# Supplementary Note: Sequence Variants of a Helical Minibinder Against a Plant Pectinesterase Inhibitor Domain

The target is a pectinesterase inhibitor domain-containing protein from Orchidaceae. The binder is a 76-residue minibinder. Every structure and every binding effect described here is computed; none has been measured.

Target sequence: MASLSNSFFLLHLLLHLSSSLSTTLIETTCKSTSYPDFCVAAISSTSPQTSSTADTRGLSSIFLSLALSNATNSSSYATSLAASSITEEPIRPLLRACSLKYAAAGDALSWALRELSAESYDNAFVHASAAAEYPIACRMLFFAQQRRKPAALYPPELGRMEEELRRLCTVAVEIISLLG

Starting design: MSEEVKESIEKLKKNPTIENARELLKLVEKELEEMPDPEEAIMVEADLYVIRGAAKRQLEALKEQERKSKKKGGKN

Predicted structure:
């Protein structure tokens, strides 16, 4: 017959397996996305208590929330850069337009979060997909200006924010697709 | 943004076909090419880039849908 030590050992194994099953959901879900390593890294950057208890809808909500934070921060960054004394005058209206487009991305992501919460997955998918188009419009304004006078360089930090938002939205909509 | 583009957006919303998506893209690209002073019309240009991106994605989705329909009809 198993001793009491074996029973406590089995209890510890069961607790470890429970934690491992939560990790397996994250790994399995992220493997189904276009950016598996990015997906795992992004979840790891959130609270372990939030991520370890998230179901598939909770994982979608995490990515939409991260995307919303990116859009909000990017809009604020563009506004700050447009107001900076070192920014050349011809570039300021491009940066103000970018700020408004990132704000529009934030609005779409806010709708997607509400719709995810209401289990309106088709609508959440549409709003999250639309959010990724707004940073591209910002980049296109700068690309067009590069062919004009005076030329303008697309700020590298906006480029990093655009790429991050694009990946967050992509992963979010791919996870949402598992729900509907 | 021109009335032609606005009408084409509504047409694509009501009837999402490859032809209507291509027409919207053609009109948007024409308006972008003809923009005389982008600084005075920056927000219009930004809106046109958003519309172009969305229309391109819808066109690709419609093309993929058509390819799947033809494969099923042609026996996999």
């Amino acid at each position: 017959m198993a001793s009491l030590s074996n029973s406590f050992f089995l209890l510890h194994l069961l607790l470890h397996l429970s934690s491992s099953l939560s990790t397996t959901l994250i790994e399995t879900t992220c493997k189904s996305t276009s950016y598996p390593d990015f997906c795992v890294a992004a979840i790891s950057s959130t609270s372990p208590q939030t991520s370890s208890t998230a179901d598939t809808r909770g994982l979608s909500s995490i990515f939409l929330s991260l995307a919303l934070s990116n859009a909000t921060n990017s809009s604020s960054y563009a506004t700050s850069l447009a107001a900076s004394s070192i920014t050349e005058e011809p570039i300021r209206p491009l940066l103000r337009a970018c700020s408004l487009k990132y704000a529009a991305a934030g609005d779409a992501l806010s709708w997607a979060l509400r719709e995810l919460s209401a289990e309106s997955y088709d609508n959440a998918f549409v709003h999250a997909s639309a959010a990724a188009e707004y940073p591209i419009a910002c980049r296109m304004l700068f690309f067009a200006q590069q062919r004009r006078k005076p030329a303008a360089l697309y700020p590298p930090e906006l480029g990093r924010m655009e790429e991050e938002l694009r990946r967050l939205c992509t992963v979010a909509v791919e996870i949402i697709s598992l729900l509907g | 943004m021109s009335e032609e583009v606005k009408e084409s957006i509504e047409k694509l919303k009501k009837n999402p076909t490859i032809e209507n998506a291509r027409e919207l893209l053609k009109l948007v690209e024409k308006e972008l090419e003809e923009m005389p002073d982008p600084e005075e019309a920056i927000m219009v240009e930004a809106d046109l880039y958003v519309i172009r991106g969305a229309a391109k994605r819808q066109l690709e989705a419609l093309k993929e849908q058509e390819r799947k329909s033809k494969k099923k009809g042609g026996k996999n």

The starting design lays its helix 3 across a helical surface of the target. I42, M43 and Y49 supply nonpolar and aromatic contacts: I42 meets target P93, L94 and L141, M43 meets A97 and L100, and Y49 meets A137, M140 and L141. A46 fits beside K101 and L141, and V50 touches Y134. Charged pairs surround this core: binder E45 with target R148, D47 with K101, and R57 with E133. In the loop before the helix, P38 rests on R148.

## 1. M43Y and Y49S

Together, M43Y and Y49S seem to diminish predicted affinity, and the current lead stays. Both positions are on helix 3. M43 covers target A97 and L100, while Y49 covers A137, M140 and L141. The model places neither new side chain reliably. Serine is small and polar, so it probably fills the nonpolar patch around M140 poorly, but the pair does not show which substitution matters more.

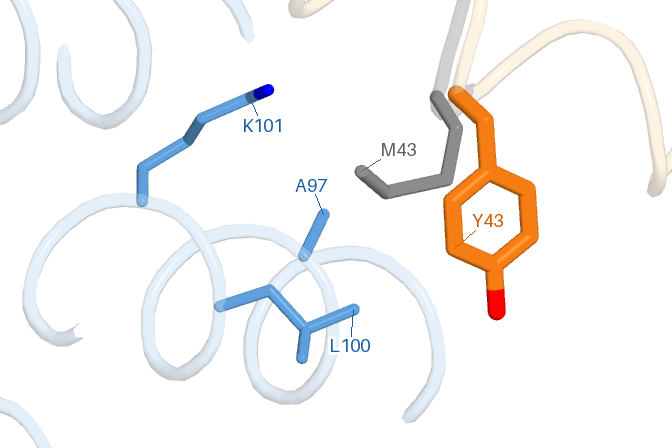
Close-up of M43Y, laid onto the earlier design's pose, with the old side chain in gray, the new one in orange and target residues A97, L100 and K101 in blue. Dashes in these pictures mark polar contacts in a single prediction; only those that persist from model to model count as bonds in the text.

## 2. R52L and Q58A

Our model estimates that R52L and Q58A together do not noticeably change binding; the current lead is retained. Both residues are on helix 3, at the margin of the interface. R52 makes only slight contact with target M140, and L52 makes none that lasts. Position 58 has no steady target contact before or after. With so little at stake in either place, a near-neutral result is unsurprising.

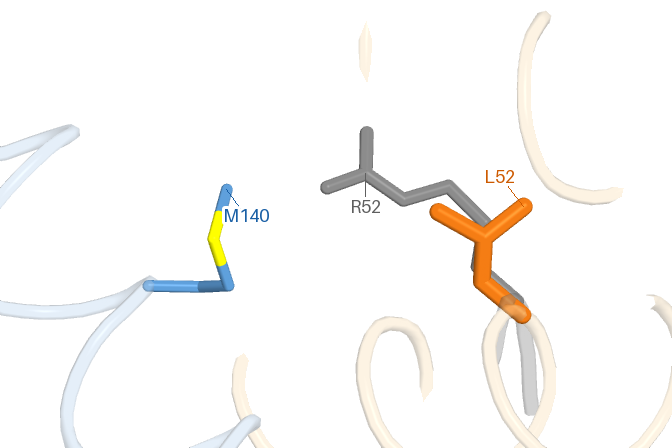
Close-up of R52L, with target residue M140.

## 3. D47E and Y49R

The binder with D47E and Y49R is predicted to underperform the current lead by a wide margin, so neither substitution is kept. On helix 3, D47 forms a salt bridge with target K101, and Y49 lies against A137, M140 and L141. The new side chains have no dependable modelled position. D47E preserves the negative charge, whereas Y49R brings a positive charge to a largely nonpolar patch, a likely but unisolated source of trouble.

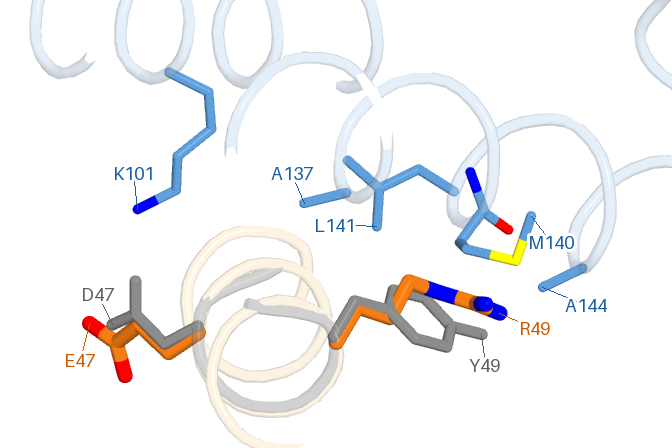
Close-up of Y49R and D47E, laid onto the earlier design's pose, with target residues K101, A137, M140, L141 and A144.

## 4. E45G and Y49F

With E45G and Y49F in place, the binder is expected to fall far short of the current lead, which remains unchanged. E45, on helix 3, touches target L141 and forms a salt bridge with R148; glycine has no side chain to do either. Y49F keeps the aromatic ring and loses only the hydroxyl. Losing the glutamate may therefore weigh heavily, though the two effects cannot be separated, and the new pose is uncertain.

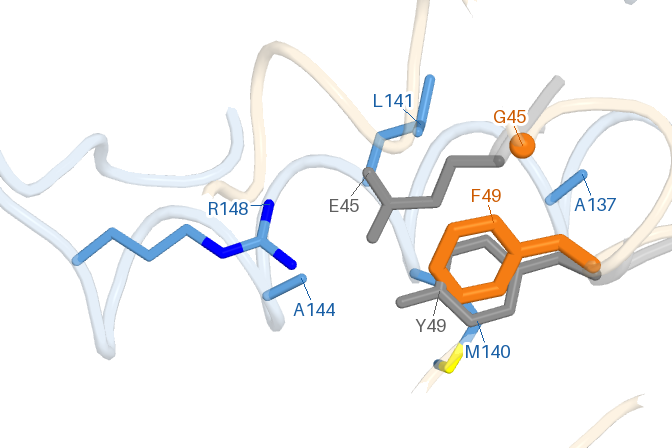
Close-up of Y49F and E45G, laid onto the earlier design's pose, with target residues A137, M140, L141, A144 and R148.

## 5. P38Q and I42M

If we introduce P38Q and I42M, what we see is tighter predicted binding, and both substitutions enter the current lead. In the loop, Q38 loses the contact P38 had with target R148. At the start of helix 3, M42 still meets P93 and L94 but no longer L141. Farther along, the unchanged V50 gains contact with E133. These contacts do not clearly explain the improvement, nor do they say which substitution brings it.

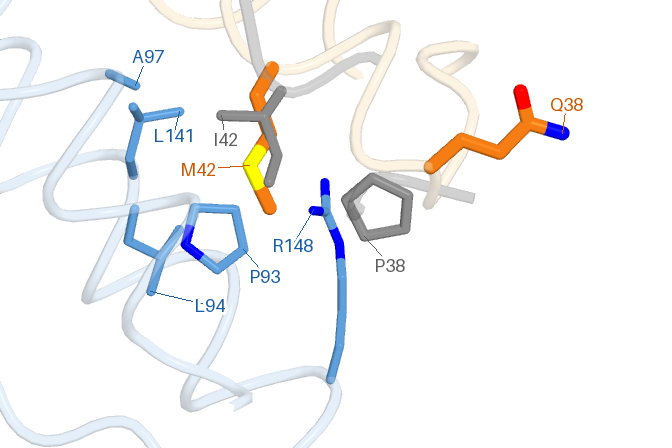
Close-up of I42M and P38Q, with target residues P93, L94, A97, L141 and R148.

## 6. E39K and V50L

E39K and V50L together seem to diminish predicted affinity severely, and the current lead stands. Both are on helix 3. E39 touches target P93 and forms a salt bridge with R96; V50 touches E133 and Y134. Neither replacement is placed with confidence. E39K puts a positive charge where the partner is also positive, so repulsion is a reasonable inference, but the share due to V50L is unknown.

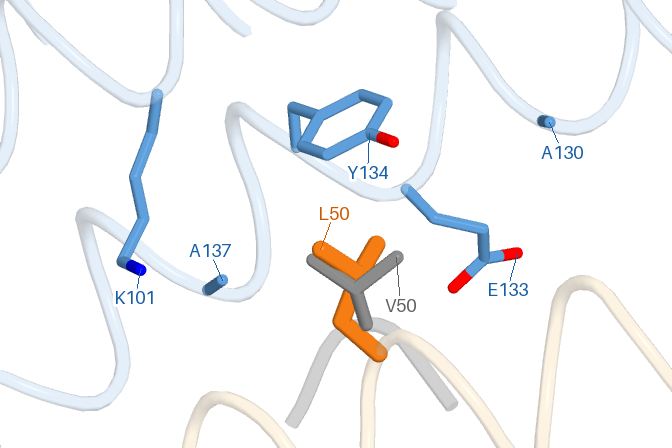
Close-up of V50L, with target residues K101, A130, E133, Y134 and A137.

## 7. E45S and A54F

Our model estimates that E45S and A54F together greatly diminish binding; neither is carried forward. Both lie on helix 3. E45 contacts target L141 and pairs with R148, while A54 only grazes E133. Serine is shorter and uncharged, so it cannot replace the salt bridge. Phenylalanine is far bulkier than alanine and may not fit, but the uncertain pose leaves both explanations open.

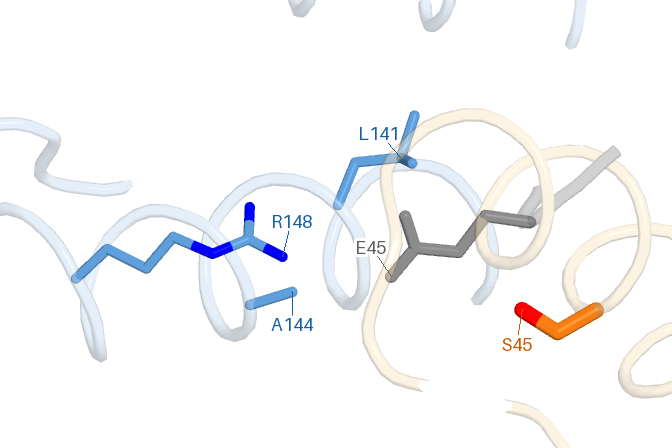
Close-up of E45S, with target residues L141, A144 and R148.

## 8. E29D and A54L

The binder with E29D and A54L is predicted to outbind the current lead, and both substitutions are adopted. Position 29, on helix 2, has no steady target contact with either residue. On helix 3, L54 settles against target A130 and E133, where A54 had only a marginal contact with E133. The larger nonpolar side chain plausibly accounts for the gain, although this pair alone does not prove it.

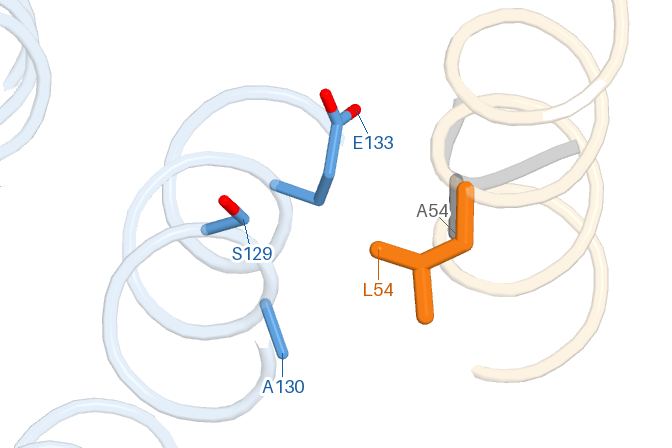
Close-up of A54L, with target residues S129, A130 and E133.

## 9. E45D and R57V

With E45D and R57V in place, the binder is predicted to trail the current lead by a large margin, and the lead is unchanged. On helix 3, E45 touches target L141, and R57 lies along E133 and forms a salt bridge with it. Aspartate keeps the charge of E45 on a shorter side chain; valine removes the charge of R57 altogether. Loss of the pairing with E133 may contribute, but the variant does not isolate it.

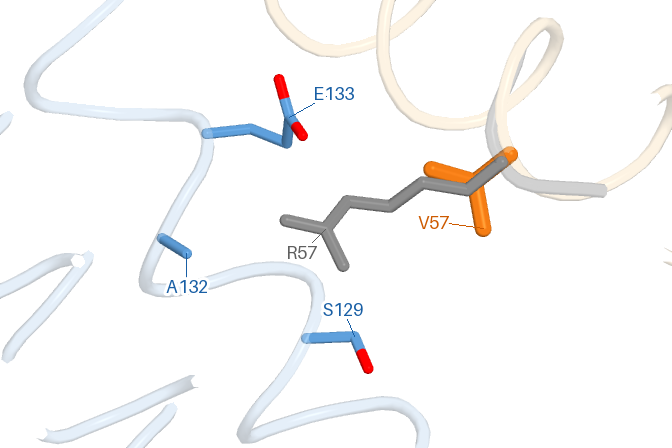
Close-up of R57V, laid onto the earlier design's pose, with target residues S129, A132 and E133.

## 10. M42A and D47N

If we introduce M42A and D47N, what we see is much looser predicted binding; both are dropped. On helix 3, M42 covers target P93 and L94, and D47 forms a salt bridge with K101. Alanine offers far less nonpolar surface, and asparagine has no charge for the lysine. Either loss could hurt, and the model gives no trustworthy placement for the new side chains.

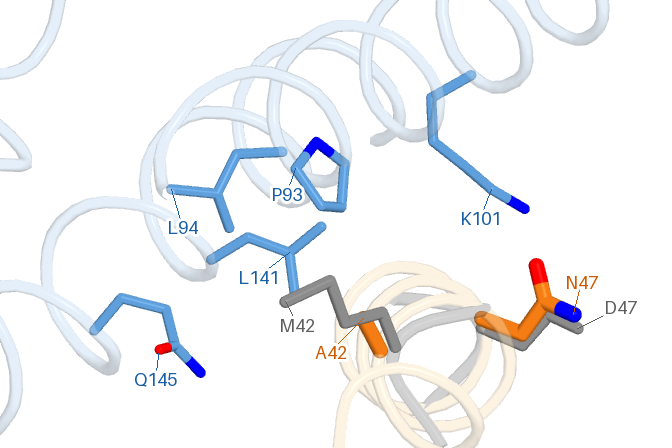
Close-up of M42A and D47N, laid onto the earlier design's pose, with target residues P93, L94, K101, L141 and Q145.

## 11. R67A

R67A seems to leave predicted affinity intact, and the current lead is kept as it was. This residue is on helix 3, away from the interface, and neither arginine nor alanine has a steady target contact. The lack of effect fits that position.

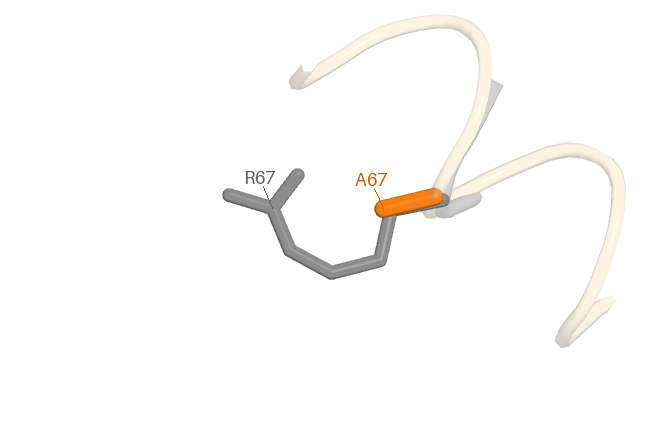
Close-up of R67A, where no target residue is close enough to be drawn.

## 12. A46N and D47Y

Our model estimates that A46N and D47Y together strongly diminish binding, so the current lead stays. A46, on helix 3, sits against target K101 and L141, and its neighbor D47 pairs with K101. Asparagine is larger and polar, while tyrosine lacks the negative charge of aspartate. Losing that charge beside K101 is a plausible cause, but the blame cannot be divided, and the modelled pose is unreliable.

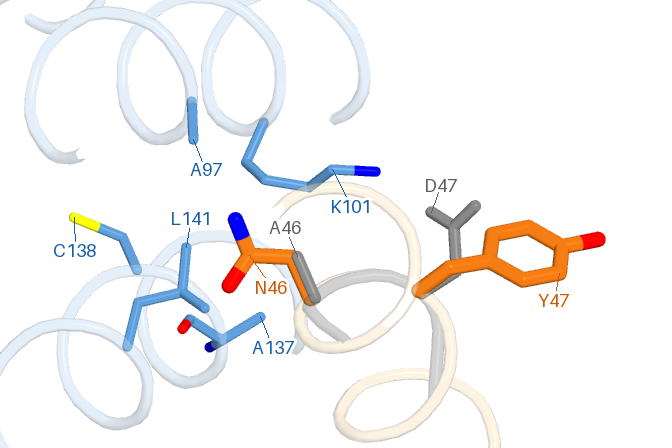
Close-up of A46N and D47Y, laid onto the earlier design's pose, with target residues A97, K101, A137, C138 and L141.

## 13. L54A

The binder with L54A is predicted to underperform the current lead, and L54 is retained. This single substitution on helix 3 gives up the contact with target A130 and leaves only a faint one with E133. It isolates position 54: with the rest of the lead fixed, leucine is favored over alanine, probably because it covers more nonpolar surface.

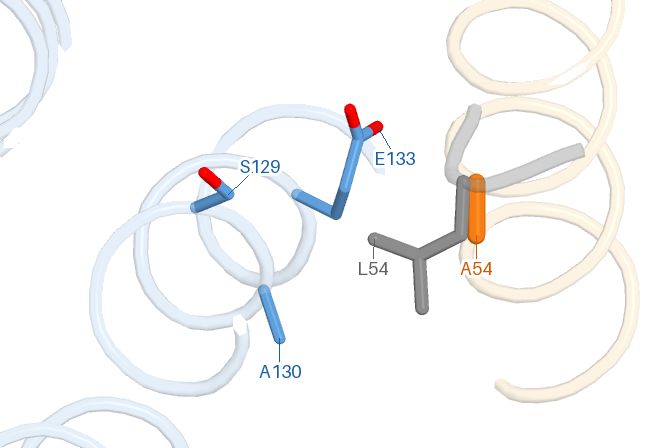
Close-up of L54A, with target residues S129, A130 and E133.

## 14. E45R and A46F

With E45R and A46F in place, the binder is predicted to do far worse than the current lead, which is kept. On helix 3, R45 still touches target L141, and F46 reaches C98, K101, A137, C138 and L141, more than A46 did. L54 also gains S129, but E39 loses its salt bridge with R96. Extra contact evidently does not guarantee a better prediction. R45 puts a positive charge near R148, a possible penalty.

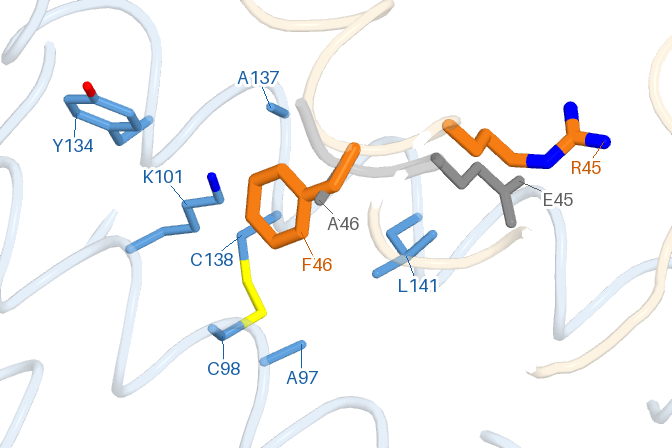
Close-up of A46F and E45R, with target residues A97, C98, K101, Y134, A137, C138 and L141.

## 15. M42I

If we introduce M42I, what we see is tighter predicted binding, and I42 joins the current lead. At this helix 3 position, isoleucine keeps contact with target P93 and L94 and regains L141. In the preceding loop, D37 exchanges a salt bridge with R148 for one with K149. The recovered nonpolar contact may explain the gain, since nothing else in the sequence changes.

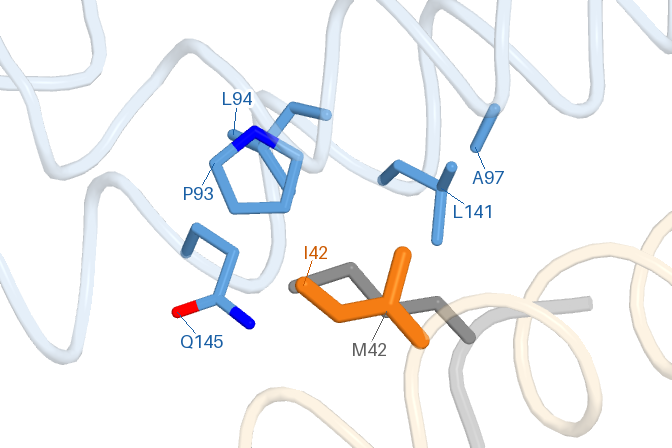
Close-up of M42I, with target residues P93, L94, A97, L141 and Q145.

## The overall best design

The last lead is the best overall and is predicted to be far better than the starting design. It differs from it by E29D, P38Q and A54L; position 42 is isoleucine again.

Final design: MSEEVKESIEKLKKNPTIENARELLKLVDKELEEMPDQEEAIMVEADLYVIRGLAKRQLEALKEQERKSKKKGGKN

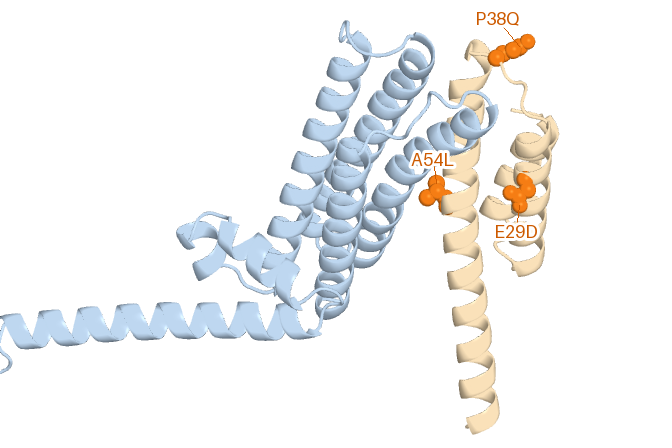
The whole final complex, with the target in pale blue, the binder in pale orange and the side chains that differ from the start as orange spheres.

## What this target wants from a binder

The predictions favor a helix with a nonpolar face and charges matched to the target around it. The clearest lessons come from single substitutions: isoleucine beats methionine at 42, against P93, L94 and L141, and leucine beats alanine at 54, against A130 and E133.

The other lessons are more tentative, because they rest on paired substitutions. Y49 belongs over A137, M140 and L141; serine, arginine and phenylalanine all appear in losing pairs. M43 and V50 are best left in place, as is the small A46. Negative residues suit 39, 45 and 47, facing R96, R148 and K101, and a positive one suits 57, facing E133. Charge alone may not suffice, since E45D and D47E also occur in losing pairs.

What to avoid is reversed or missing charge at these sites, and bulk added simply to gain contacts. Positions 52, 58 and 67 appear tolerant of the changes tried. The benefit of P38Q and E29D remains unresolved.